# Shaping a minibinder for a Clostridium glutaredoxin

The starting design is a 94-residue helical minibinder that rests its first two helices against a glutaredoxin from Clostridium.

Target sequence: MIKIYGTMICPDCEALKKRLMSECIPFEFCDFSAATQNLKDFLKIRDNHAYDSLFDPVREAGGVGIPCIVLEDGTITLDPEVLFTEED

Starting design: SPLNYFLMDIVMKHPNKSTVKLIRKIARLARKAKGKDDAEEVMKEILELLKEEAEENRDDPDFVEVADEIYEYVEKALKEKAYESVLFVYVEEN

Backbone model:
Amino acid sequence: MIKIYGTMICPDCEALKKRLMSECIPFEFCDFSAATQNLKDFLKIRDNHAYDSLFDPVREAGGVGIPCIVLEDGTITLDPEVLFTEED
Amino acid sequence: SPLNYFLMDIVMKHPNKSTVKLIRKIARLARKAKGKDDAEEVMKEILELLKEEAEENRDDPDFVEVADEIYEYVEKALKEKAYESVLFVYVEEN
């Protein structure tokens, strides 16, 4: 099951959740507002230097890097469109 | 729509590949319902699809159970003429 890190206060997170629901795509939403452990788990990803190329542009733009998507294979992406691409 | 919420609840409980594929196929069929006039036809198409899928997968009892659960939901809605169950947006009256 894919994981989404963010908070429902974020409009992009709300829009992504709505779209996943409408497409009947199973997901786990790790809401920072529901538990601080979800925020800590996200920061372990964002603060990991292996992902600097992913998060540096967002930090420079003043963004947080949410919604942050963890695919079932462990791949990290900030691009929600990968979730709606037709599979092979 | 009420059907979409029902389907989403099932897919969250049964996130295996075959169940997700079935449920997303039904959701796409339901989107064909543009108004109350064609909702009955769409419900009937969904029931026929579920019959075919359950027969094709009769060796998978968990899949058949999912297909039967959805079939009962849609069949009940059809009998009760609850056509709004498949509509994505409540259409305001004129």

The site runs from the end of a target helix (L20 to E23) into a loop (C24 to F27), with target M1 and E86 nearby. Binder helix 1 lies along target M21, C24, P26 and F27, while helix 2 faces target S22 to P26. Structures and binding effects alike are computed here, not measured.

Each variant is compared with the parent, the best design so far. Below, target residues are marked as such, and all others belong to the binder.

## The nonpolar patch and its rim

Q: M8 in helix 1 lies against target M21, C24, I25 and F27, and P15, in the following loop, against target M1 and P26. What is the verdict on M8L with P15V?

A: Detrimental, by prediction. The variant has no reliable docked position. Leucine's shorter reach or the loss of proline's rigidity could be responsible.

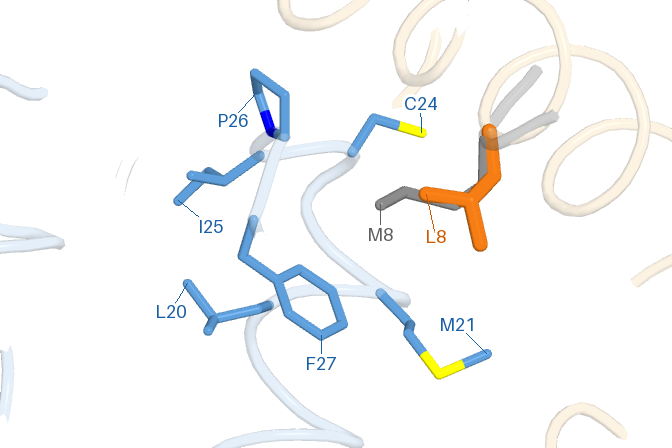
M8L beside target M21, C24, I25 and F27, with the old side chain gray, the new one orange and target residues blue. Here and below, any dashes link polar atoms that lie close in one sampled model; the text counts only contacts that most of the models share.

Q: In helix 2, V20 contacts target P26, and R31 hydrogen-bonds to the backbone of target S22. Is binding enhanced by V20W with R31Y?

A: No, predicted binding is greatly diminished, and the complex becomes uncertain. Tryptophan may crowd target P26, and tyrosine may miss the backbone that arginine reaches.

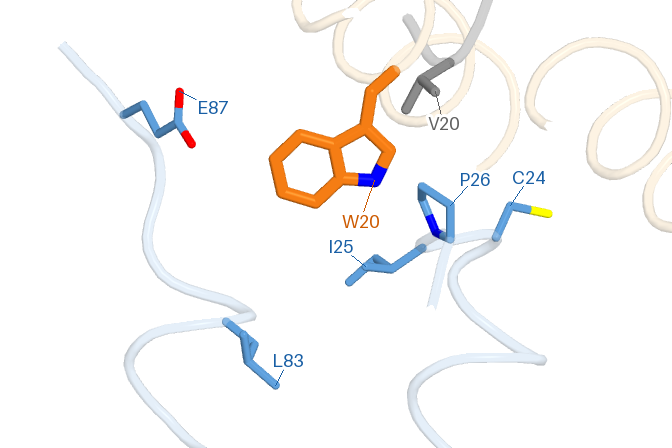
V20W near target C24, I25 and P26.

Q: R28 in helix 2 only grazes target E86. Would R28K make the binder better?

A: Probably not; it looks worse, with no dependable placement on the target. Since the positive charge remains, arginine's reach or its broad hydrogen-bonding tip may matter here.

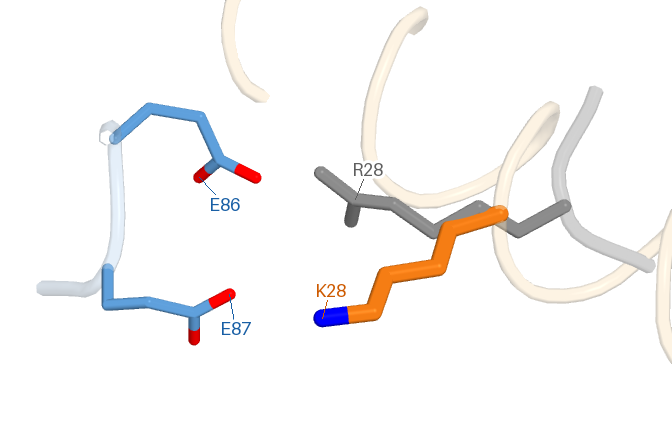
R28K near target E86 and E87.

Q: R31 bonds to the backbone of target S22, while E69 in helix 4 has no lasting target contact. What happens to binding with R31K and E69A?

A: It is predicted to improve, and this variant becomes the parent. K31 keeps the backbone bond, and A69 still makes no steady contact. The contacts do not explain the gain, and neither substitution can be credited alone.

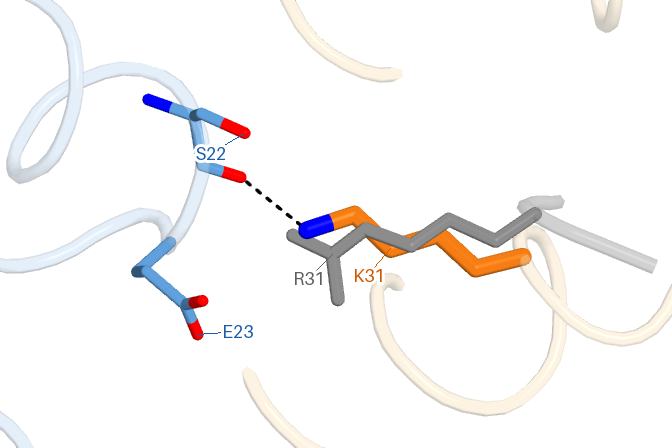
R31K beside target S22 and E23.

## Along the target's helix end and loop

Q: M12 in helix 1 covers target M1 and P26, and A27 in helix 2 brushes target C24. How does a variant with M12L and A27M bind compared with the parent?

A: Much more weakly, in the prediction, and without a trustworthy pose. Methionine may not fit in alanine's space, or branched leucine may suit position 12 poorly.

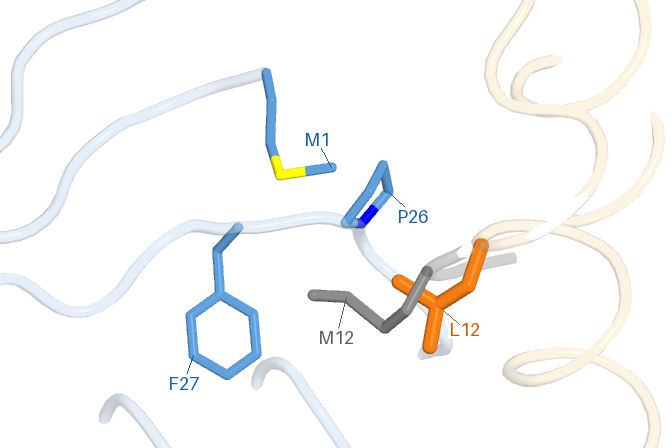
M12L near target M1, P26 and F27.

Q: N4 in helix 1 hydrogen-bonds to the backbone of target M21, and V20 sits against target P26. Do N4Y and V20E help the binder hold its target?

A: No, computed binding is far worse, and no clear docking emerges. Tyrosine removes the amide that makes the bond, while glutamate brings charge to a nonpolar contact. Either could be costly.

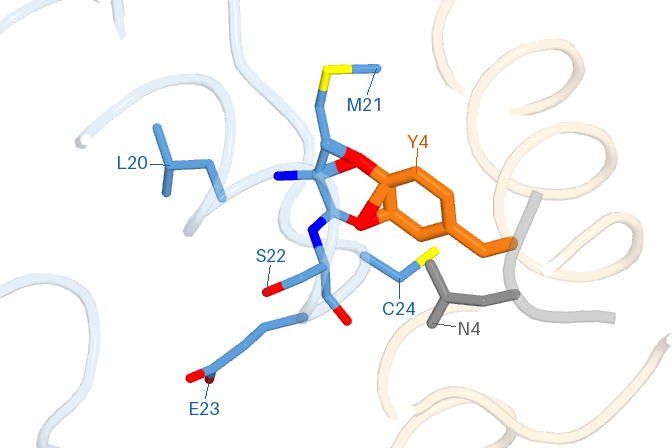
N4Y beside target M21, S22 and C24.

Q: L7 in helix 1 lightly touches target C24, and K31 bonds to the backbone of target S22. What is the verdict on L7Q with K31G?

A: Strongly detrimental, according to the model, which cannot place the binder with confidence. Glycine has no side chain to reach target S22 and tends to loosen helices, and glutamine may weaken nonpolar packing at position 7.

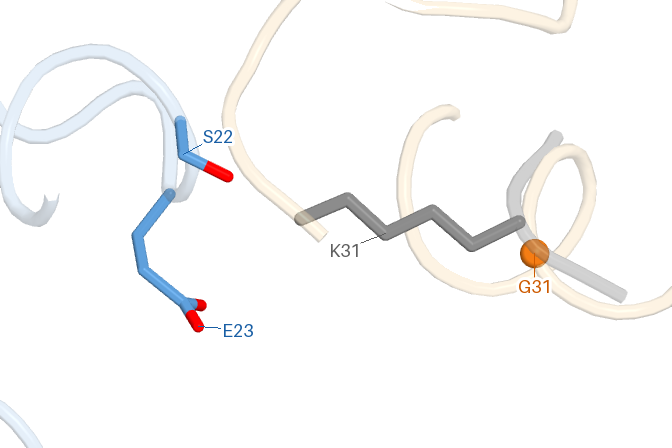
K31G near target S22 and E23, with the variant laid onto the parent's pose.

Q: P15 contacts target M1 and P26, whereas E93, near the binder's C-terminus, has no steady contact. Is binding enhanced by P15A with E93Q?

A: No, it is predicted to diminish. A15 still meets target P26 but loses target M1, and Q93 gains nothing. The missing contact is the likelier cause, though E93Q may contribute.

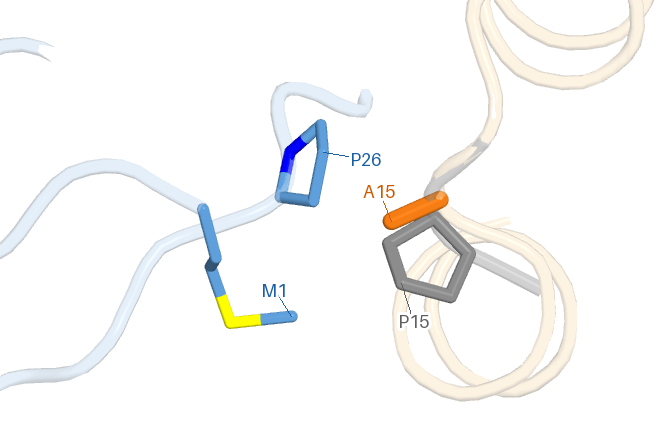
P15A beside target M1 and P26.

Q: N4 bonds to the backbone of target M21. R24 in helix 2 forms a salt bridge and a backbone hydrogen bond with target E23, and leans on target C24 and I25. Would N4W with R24E make the binder better?

A: Probably not; it looks far worse, and its position on the target is unresolved. The charge reversal plausibly repels target E23, while tryptophan also removes the amide at position 4.

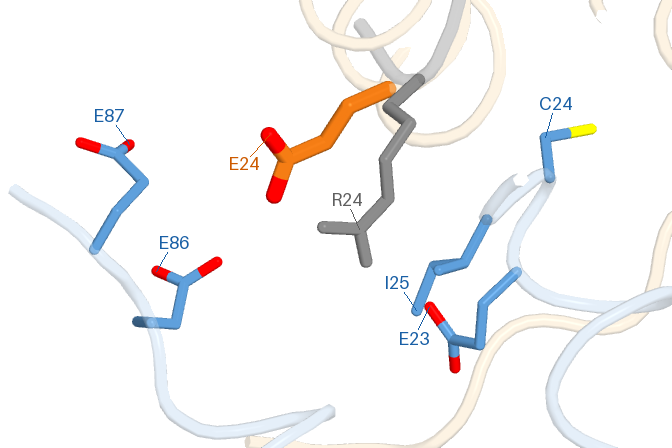
R24E near target E23, C24, I25 and E86, with the variant superimposed on the parent's pose.

Q: M12 and P15 both rest on target M1 and P26. What happens to binding with M12E and P15I?

A: Predicted binding gets much weaker, with no convincing complex. A charge beside target P26 may be hard to accommodate, and isoleucine may reshape the binder's loop.

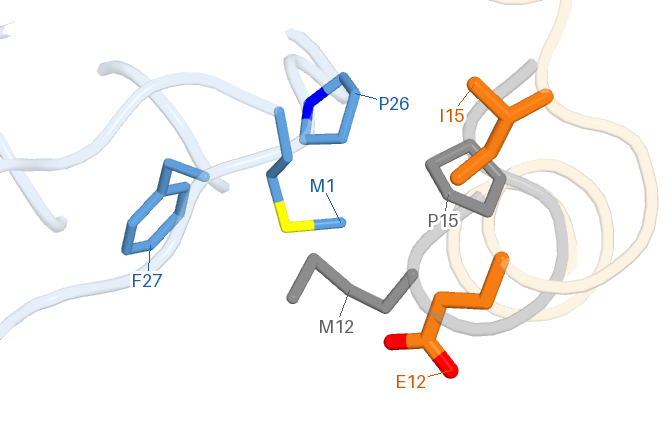
M12E and P15I near target M1, P26 and F27.

Q: L7 skims target C24, and V20 meets target P26. How does a variant with L7W and V20M compare with the parent?

A: It is expected to bind far more weakly and has no well-defined pose. Both side chains grow while staying hydrophobic, so crowding at one or both positions is a reasonable guess.

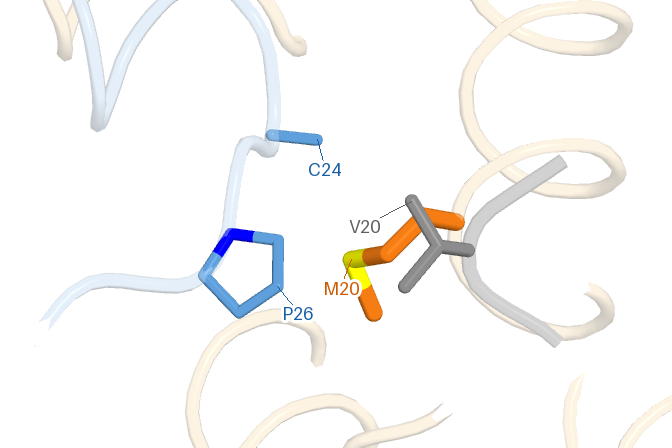
V20M near target C24 and P26, with the variant laid over the parent's pose.

## Helix 2 and the acidic edge

Q: R28 makes only glancing contact with target E86. Does R28S make the binder bind better?

A: No, modelled binding is worse. Serine makes no steady target contact. Lysine also falls short here, which suggests that arginine offers more than its light contact implies.

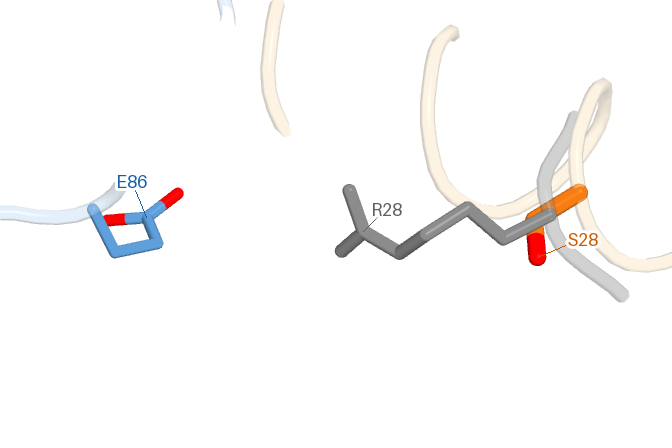
R28S near target E86.

Q: R24 pairs with target E23 through both charge and backbone, and lies across target C24 and I25. What is the verdict on R24Y?

A: Highly detrimental in the prediction, leaving no reliable pose. This substitution comes alone, so the loss belongs to position 24. Tyrosine offers packing surface but no salt bridge, suggesting that arginine's charge and hydrogen bonding anchor the helix.

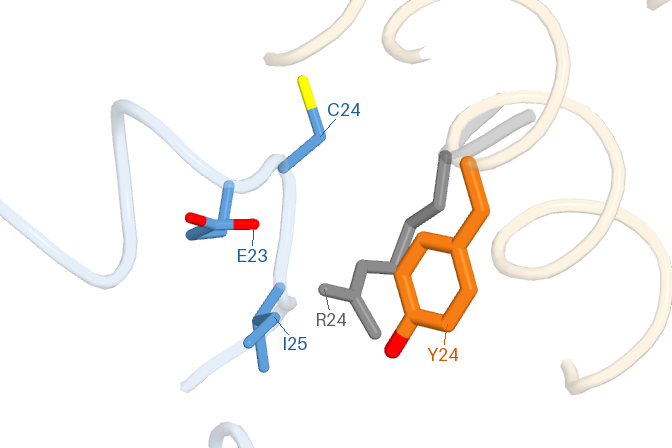
R24Y near target E23, C24 and I25, with the variant placed on the parent's pose.

Q: A27 just reaches target C24. Is binding enhanced by A27G?

A: No, computed binding is diminished. Glycine loses that light touch. Alanine's methyl group probably fills a small gap, and alanine also supports a helix better.

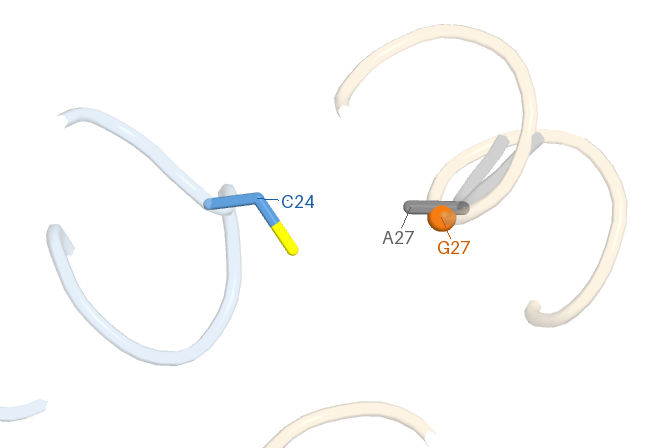
A27G near target C24.

## The helix 1 face

Q: In the parent, M8 nestles against target M21, C24 and F27. Would M8F make the binder better?

A: Probably, yes; predicted binding improves, and this variant becomes the parent. F8 meets the same residues, and V11 gains contact with target C24. A flat, rigid ring likely fills this nonpolar patch better than flexible methionine.

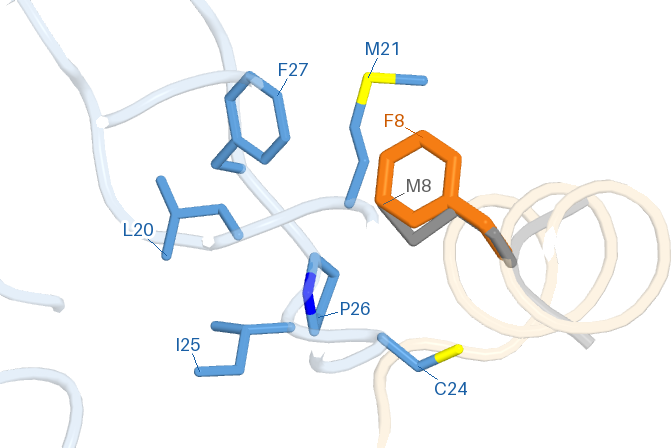
M8F among target M21, C24 and F27.

Q: F8 now lies against target M21, C24 and F27, and V20 against target P26. What happens to binding with F8Y and V20A?

A: It is predicted to get much weaker, and the docking becomes doubtful. Tyrosine may bury a hydroxyl without a partner, or alanine may leave a gap over target P26.

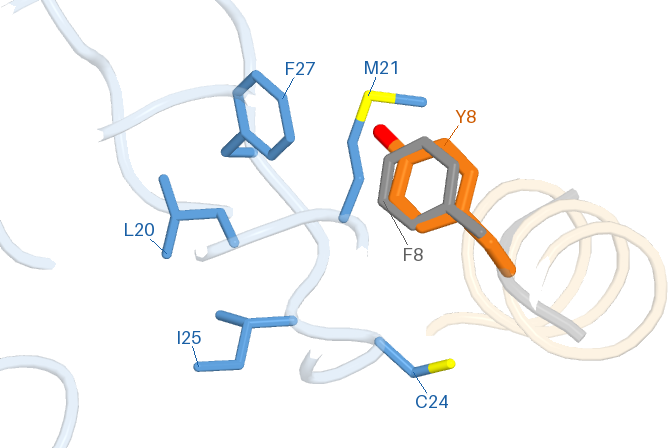
F8Y near target M21, C24 and F27.

Q: V11 in helix 1 touches target C24 and P26, and M12 touches target M1 and P26. How does a variant with V11A and M12Q bind compared with the parent?

A: More tightly, by prediction, so it becomes the parent. Both new residues keep target P26, and Q12 adds a hydrogen bond to the backbone of target F27. Their contacts with target C24 and M1 go, as does K31's bond to target S22. The new bond may outweigh these losses, since glutamine offers a side-chain donor that methionine, leucine and glutamate lack. V11A may also contribute.

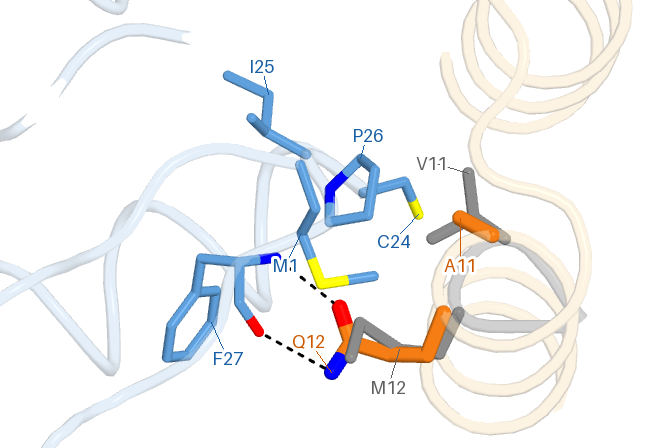
M12Q and V11A near target M1, C24, P26 and F27.

Q: N4 hydrogen-bonds to the backbone of target M21. Does N4E make the binder bind better?

A: No, it is expected to bind worse. E4 loses the bond and only brushes target C24. The likely reason is that a carboxylate cannot donate a hydrogen bond to a backbone carbonyl, as asparagine's amide can.

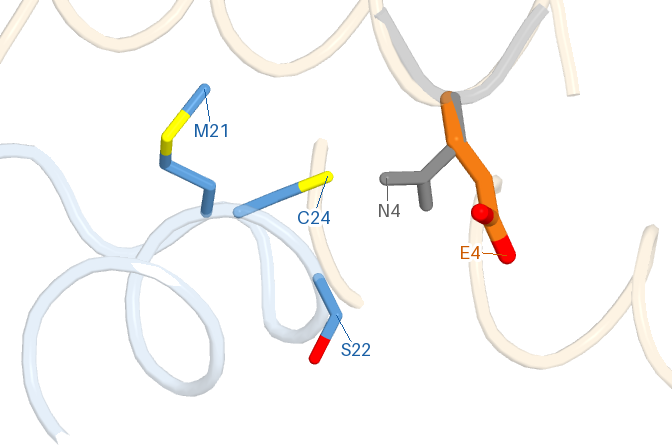
N4E near target M21, S22 and C24.

## What this target wants

The best design carries M8F, V11A, M12Q, R31K and E69A, and is predicted to bind far better than the starting design.

Final design: SPLNYFLFDIAQKHPNKSTVKLIRKIARLAKKAKGKDDAEEVMKEILELLKEEAEENRDDPDFVEVADAIYEYVEKALKEKAYESVLFVYVEEN

Its interface is confidently modelled, with both R24 and R28 forming salt bridges to target E86. K31's bond to target S22 appears in this model of the design, so that contact may come and go.

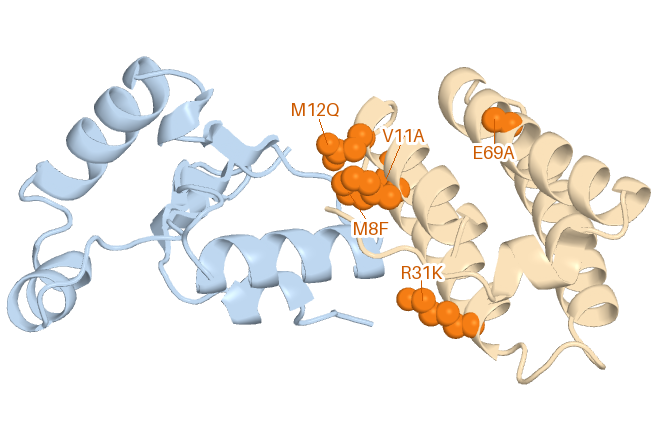
The whole final complex, with the target pale blue, the binder pale orange and side chains that differ from the start as orange spheres.

The predictions favor a closely fitted nonpolar center. Phenylalanine at position 8 covers target M21, C24 and F27, while I23 and the small A27 sit by target C24. Compact A11, P15 and V20 gather around target P26. Every replacement of P15 or V20 fares worse, though always alongside another substitution.

Around that center, they favor hydrogen-bond donors that reach the target's backbone: N4 to target M21, Q12 to target F27 and K31 to target S22. The support for Q12 and K31 comes from paired substitutions. Arginine is preferred at positions 24 and 28, facing target E23 and E86.

The clearest things to avoid are replacing either arginine, glutamate at position 4 and glycine at position 27. Paired variants also caution against extra bulk at positions 4, 7, 20 and 27, tyrosine at 8, glycine at 31 and negative charge beside target P26.